# Tuning a minibinder against a bacterial YbhB/YbcL protein

The target is a bacterial Raf kinase inhibitor-like protein of the YbhB/YbcL family. The site is built mostly from loops, rich in glycine and proline.

Target sequence: MNISSPAFRDNGSIPAKYTCDGANTNPPLAFAGVPQNAKSLALVVDDPDAPGGTFDHWIVWNISPSATNIAEGQPPQGVGGRNGFGKSGYGGPCPPSGEHRYQFRVYALDATLNLPASSSKADLEKAMNGHISAQAQMVGRYRRGS

Starting binder, 68 residues: RRKHLERLKRADPELFEELFRLVKELIKEGKSKEQIVYVMFAFILMNFKPEMSEEELEELYDEFKEAV

The binder's third helix lies across target Pro51, Phe55, Phe85, Pro96, Cys20 and Cys94, while binder Glu18 and Glu51 form salt bridges with target Lys87 and Arg144, respectively. All structures and binding outcomes here are computed, not measured. Each variant is made from the working design, the best sequence so far, and compared with it.

## Glu29→Ala, Glu34→Asp and Phe41→Lys

Predicted affinity after Glu29→Ala, Glu34→Asp and Phe41→Lys is reduced, and no reliable pose emerges. Originally, Glu29 grazes target Arg82, Glu34 rests against target Pro51, and Phe41 covers target Cys94 and Pro96. Placing a charge on that nonpolar patch is a plausible cause, although the mutations are not separated.

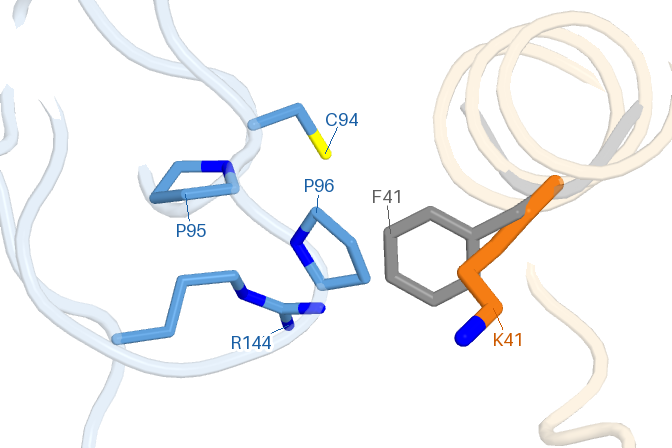
Phe41→Lys laid onto the earlier pose, with the old side chain gray, the new one orange, and target Cys94, Pro95, Pro96 and Arg144 blue. Only one of the repeated predictions is pictured each time, with dashes for its possible hydrogen bonds; the text follows the consensus of the predictions, so the two can differ.

## Leu26→Tyr

Versus the working design, Leu26→Tyr is predicted to bind far better. Leucine at this helix 2 position makes no lasting target contact, whereas tyrosine hydrogen-bonds to the backbone of target Gly84. Glycine leaves its backbone accessible, and tyrosine probably supplies both the reach and the hydroxyl to use it. Binder Val39 also gains contact with target Phe85. This variant becomes the working design.

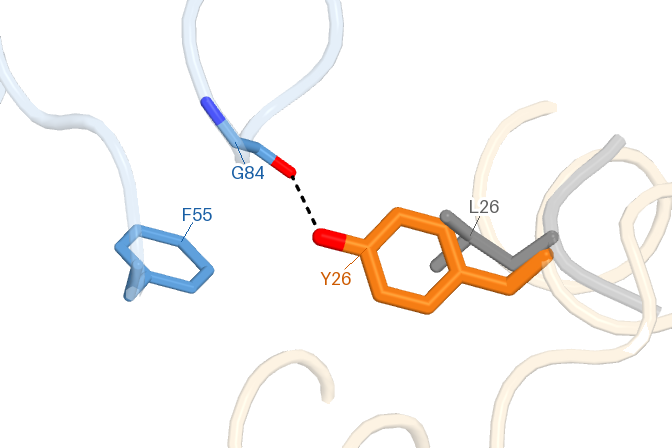
Leu26→Tyr beside target Phe55 and Gly84.

## Ala42→Glu, Leu45→Ile and Met46→Val

For Ala42→Glu, Leu45→Ile and Met46→Val, all in helix 3, the computed verdict is unfavorable. Glu42 retains alanine's contacts with target Phe85 and Cys94, but brings a carboxylate into nonpolar surroundings. Ile45 exchanges target Arg144 for Cys94. Val46 only brushes target Cys20 and Asn24, where methionine fits against Cys20, Phe85 and Cys94. Charge burial and looser packing may both contribute.

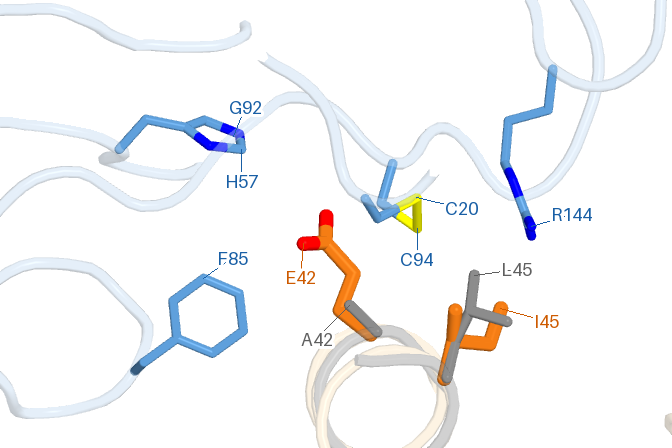
Ala42→Glu and Leu45→Ile among target Cys20, Phe85, Cys94 and Arg144.

## Phe20→Met, Glu25→Arg and Phe43→Trp

Modelled affinity after Phe20→Met, Glu25→Arg and Phe43→Trp is about unchanged. Binder position 20 stays out of contact, while position 25, previously free, puts a positive charge near target Arg82. Trp43 meets target Phe85 more fully than phenylalanine does, and binder Tyr61 gains target Pro96. Added packing may offset repulsion. The working design stands.

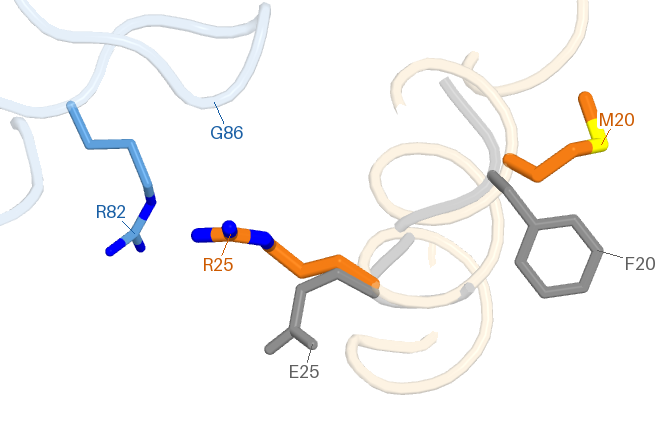
Glu25→Arg and Phe20→Met with target Arg82 and Gly86.

## Asp62→Glu

Compared with the working design, Asp62→Glu is expected to bind about equally well. Neither residue at this helix 4 position steadily touches the target, and the charge is conserved. The mutation is not kept.

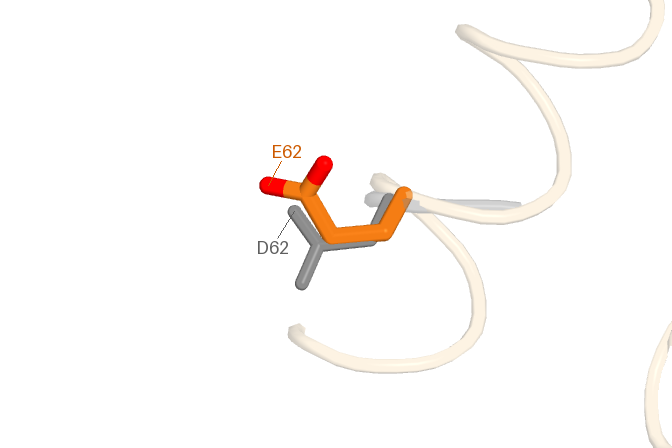
Asp62→Glu, with no target residue near enough to draw.

## Phe43→Trp

Looking at Phe43→Trp alone, the predicted verdict is unfavorable. Phenylalanine skims target Phe85, and the larger indole only skims Phe85 and Lys87. Binder Tyr38 even gains a hydrogen bond to target Asp47, so the contacts do not explain the decline. A mutation tolerated in combination need not be tolerated alone.

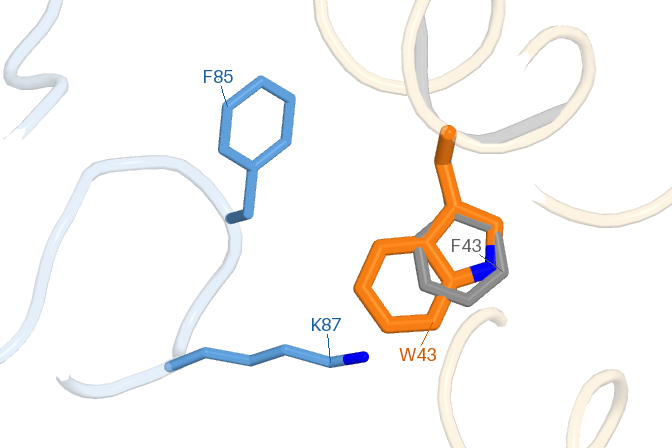
Phe43→Trp near target Phe85 and Lys87.

## Val37→Ala, Val39→Met and Met46→Ile

Predicted affinity after Val37→Ala, Val39→Met and Met46→Ile is improved. Position 37 remains off the interface. Met39 keeps valine's contact with target Phe55 but gives up Phe85. Ile46 holds target Cys20 and Phe85 while trading Cys94 for Asn24.

Elsewhere, binder Tyr38 hydrogen-bonds to target Asp47, binder Phe43 settles against target Phe85, and binder Glu54 replaces Glu51 as the partner of target Arg144. Helix 3 seems to seat better overall, though no single mutation can take the credit. All three enter the working design.

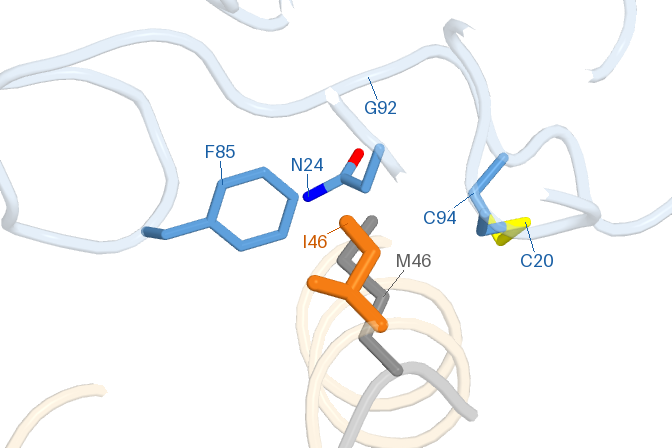
Met46→Ile among target Cys20, Asn24, Phe85, Gly92 and Cys94.

## Leu45→Ile

Versus the new working design, Leu45→Ile is predicted to bind worse. Both isomers touch target Cys20 and Cys94, but only leucine reaches Arg144. Binder Glu54 also loses its salt bridge to that arginine, although binder Glu25 gains one with target Arg82. Since hydrophobicity hardly changes, the position of the side-chain branch probably matters.

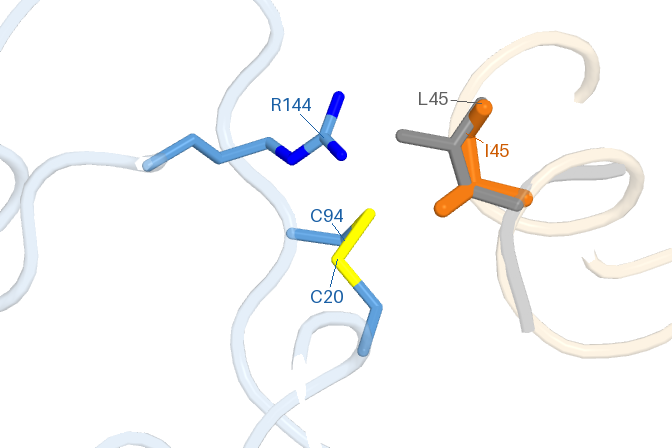
Leu45→Ile beside target Cys20, Cys94 and Arg144.

## Met39→Gln, Ala42→Ile and Glu54→Asp

For Met39→Gln, Ala42→Ile and Glu54→Asp, the computed verdict is strongly unfavorable, and the binder cannot be placed with confidence. In the working design, Met39 touches target Phe55, Ala42 nestles against target Phe85 and Cys94, and Glu54 pairs with target Arg144. Added polarity, added bulk and shorter reach could each disturb the respective contact.

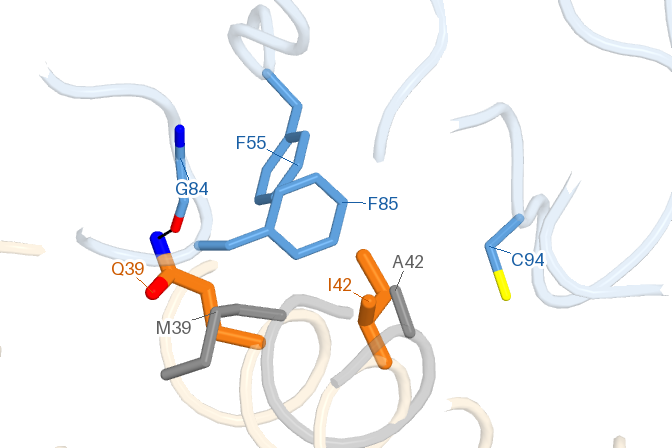
Ala42→Ile and Met39→Gln with target Phe55, Gly84, Phe85 and Cys94.

## Leu22→Gln

Expected affinity after Leu22→Gln is essentially unchanged. Glutamine lies against target Phe85 as leucine does, and binder Tyr26 adds packing against target Gly84. This helix 2 position apparently accepts a polar group of similar size, but the working design keeps leucine.

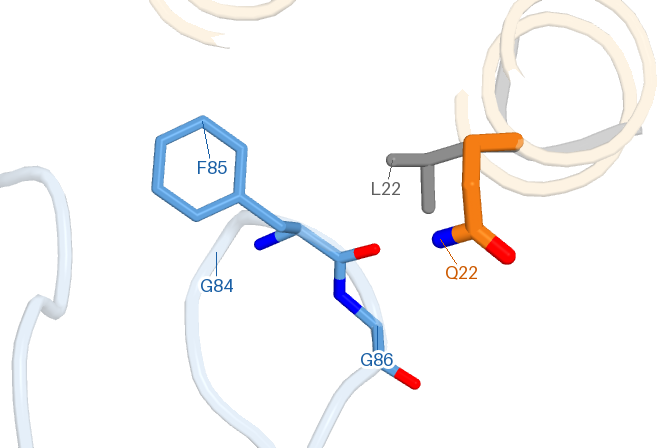
Leu22→Gln alongside target Gly84, Phe85 and Gly86.

## Met39→Ser, Phe41→Tyr and Leu45→Val

Against the working design, the variant with Met39→Ser, Phe41→Tyr and Leu45→Val is predicted to bind far worse. Ser39 scarcely reaches target Phe55, and Val45 loses target Arg144. Tyr41 keeps target Pro96 and hydrogen-bonds to Arg144, but binder Ala42, Phe43 and Glu54 all lose contacts. Shrinking two nonpolar side chains probably costs more than the hydrogen bond returns.

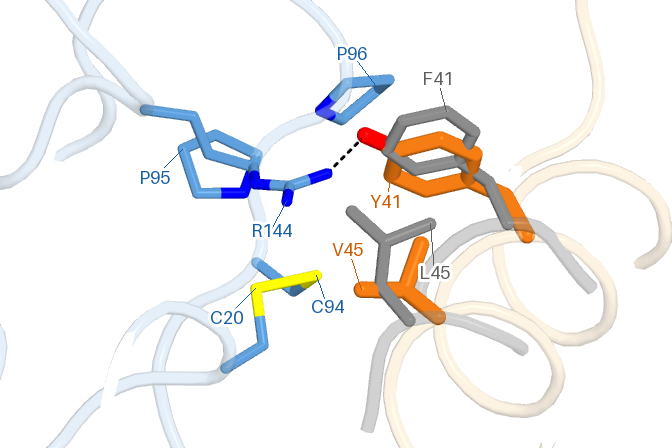
Phe41→Tyr and Leu45→Val with target Cys20, Cys94, Pro96 and Arg144.

## Phe41→Thr, Asn47→Ala and Tyr61→Trp

Looking at Phe41→Thr, Asn47→Ala and Tyr61→Trp, the modelled verdict is strongly unfavorable, with no dependable pose. Beforehand, Phe41 and Tyr61 both lean on target Pro96, Phe41 also meets target Arg144, and Asn47 grazes target Lys87. Disrupted aromatic packing around the proline is a reasonable but unproven explanation.

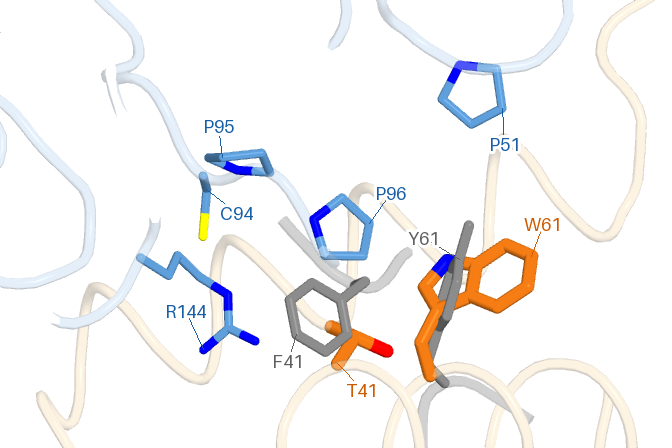
Phe41→Thr and Tyr61→Trp laid onto the earlier pose, near target Pro51, Cys94, Pro96 and Arg144.

## Glu18→Asp, Leu22→Tyr and Leu45→Met

Predicted affinity after Glu18→Asp, Leu22→Tyr and Leu45→Met is greatly reduced. The shorter Asp18 loses the salt bridge to target Lys87, Tyr22 contacts that lysine instead of target Phe85, and Met45 misses target Arg144. Binder Phe43 also leaves target Phe85, so the damage may be spread across both helices.

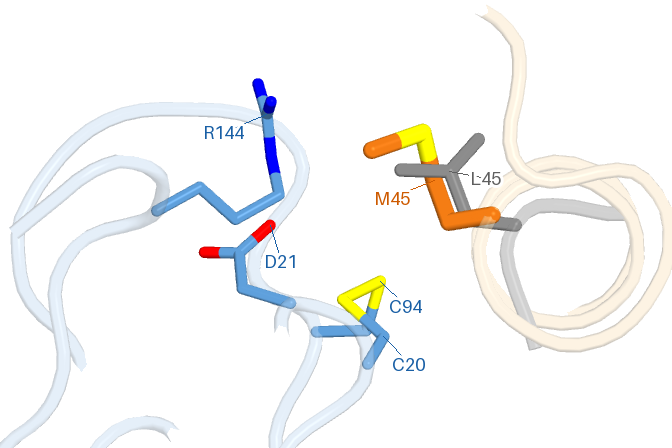
Leu45→Met beside target Cys20, Asp21, Cys94 and Arg144.

## Lys49→Met

Versus the working design, Lys49→Met is expected to bind far worse. This loop lysine only brushes target Gly22, and methionine makes no stable contact, so local interactions explain little. However, binder Leu45 and Glu54 lose target Arg144, and binder Tyr61 loses target Pro96. The loop may help position the helices on either side.

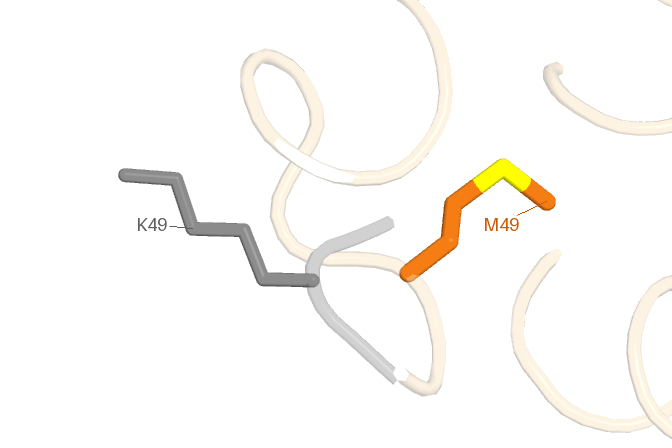
Lys49→Met, with the old binder laid onto the new pose and no target residue close enough to draw.

## Met39→Gln

For Met39→Gln alone, the predicted verdict is strongly unfavorable, and no credible pose remains. Glutamine resembles methionine in length, but its amide needs hydrogen-bond partners, which suggests that target Phe55 prefers a nonpolar neighbor. This mutation could by itself account for the decline seen when it accompanies Ala42→Ile and Glu54→Asp.

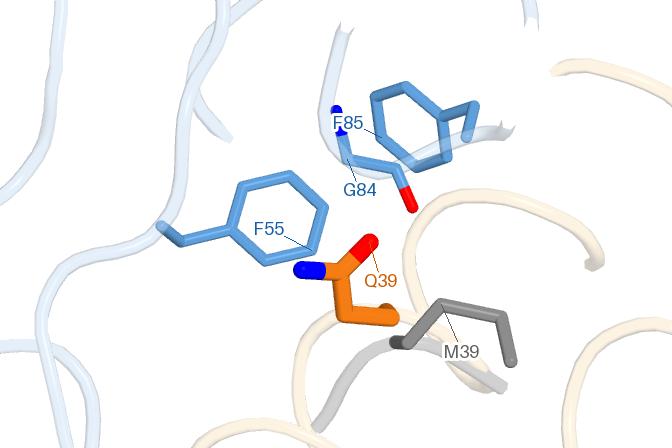
Met39→Gln laid onto the earlier pose, with target Phe55, Gly84 and Phe85.

## Leu22→Trp, Met39→Tyr and Leu45→Trp

Computed affinity after Leu22→Trp, Met39→Tyr and Leu45→Trp is greatly reduced, and the binder's placement becomes uncertain. The original side chains fit against target Phe85, Phe55 and the Cys20–Cys94–Arg144 patch, respectively. Large, rigid rings probably crowd surfaces that are already filled.

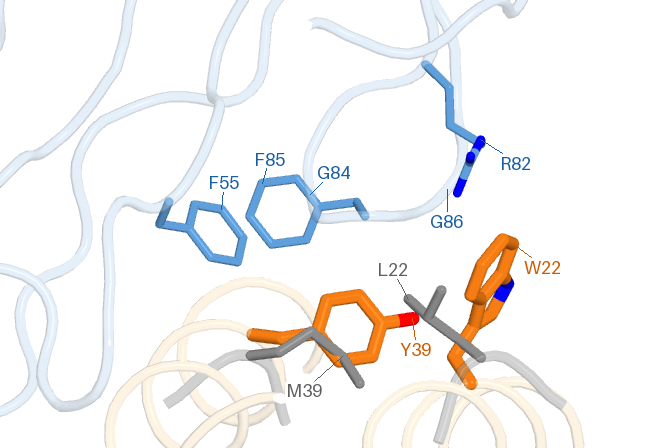
Met39→Tyr and Leu22→Trp laid onto the earlier pose, near target Phe55, Arg82 and Phe85.

## Glu18→Gln, Leu45→Phe and Ile46→Met

Relative to the working design, the variant with Glu18→Gln, Leu45→Phe and Ile46→Met is predicted to bind far worse. Gln18 replaces the salt bridge to target Lys87 with a hydrogen bond, Phe45 loses target Arg144, and Met46 trades target Asn24 for Cys94. Binder Glu54 and Tyr61 also lose their partners. Weaker charge pairing and altered packing may combine.

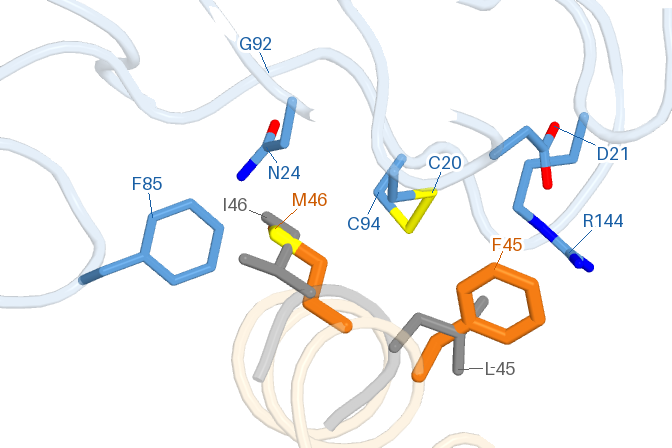
Ile46→Met and Leu45→Phe among target Cys20, Asn24, Phe85, Cys94 and Arg144.

## Leu22→Trp, Gln35→Met and Phe43→Leu

Looking at Leu22→Trp, Gln35→Met and Phe43→Leu, the modelled verdict is strongly unfavorable. Trp22 shifts from target Phe85 to Gly86, while Leu43 stays on Phe85. Met35 touches target Gly53 and Phe55 but forfeits glutamine's hydrogen bond to the Gly52 backbone. Binder Glu18 also loses target Lys87. New hydrogen bonds from binder Tyr38 and Lys49 apparently do not compensate.

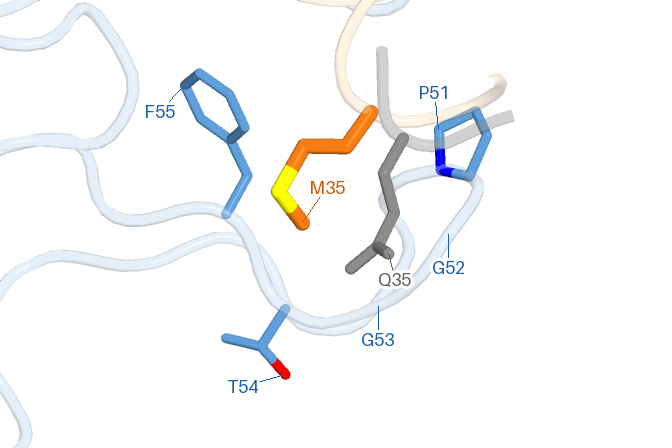
Gln35→Met along target Pro51, Gly52, Gly53, Thr54 and Phe55.

## The resulting design and what the target favors

The best design carries Leu26→Tyr, Val37→Ala, Val39→Met and Met46→Ile. It is predicted to bind far better than the starting binder, with a confidently modelled interface.

Final sequence: RRKHLERLKRADPELFEELFRLVKEYIKEGKSKEQIAYMMFAFILINFKPEMSEEELEELYDEFKEAV

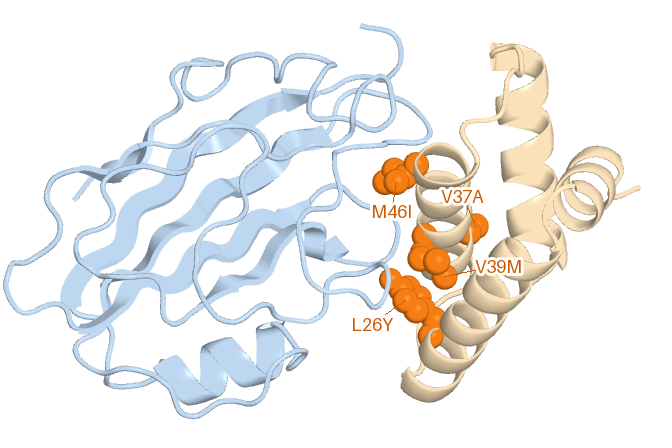
The final complex, with the target pale blue, the binder pale orange and the side chains that differ from the start as orange spheres.

The predictions favor a closely fitted, largely nonpolar face on helix 3. They place a flexible, nonpolar Met39 against target Phe55, aromatic Tyr38 and Phe41 against target Pro96, and a small Ala42 against target Phe85 and Cys94. Binder Phe43 and Ile46 add to the packing around target Phe85, while Leu45 has the shape to span target Cys20, Cys94 and Arg144.

Around this core, they favor polar groups with enough reach. The clearest case is binder Tyr26, bonded to the backbone of target Gly84. Binder Gln35 and Tyr38 hydrogen-bond to target Gly52 and Asp47, and binder Glu18, Glu29 and Glu54 pair with target Lys87, Arg82 and Arg144, respectively.

Single mutations predicted to weaken binding argue against glutamine at binder position 39, tryptophan at 43, isoleucine at 45 and methionine at 49, even though that last position hardly meets the target. Less directly, the combined variants argue against adding charge to the core, shrinking its side chains or crowding it with larger rings.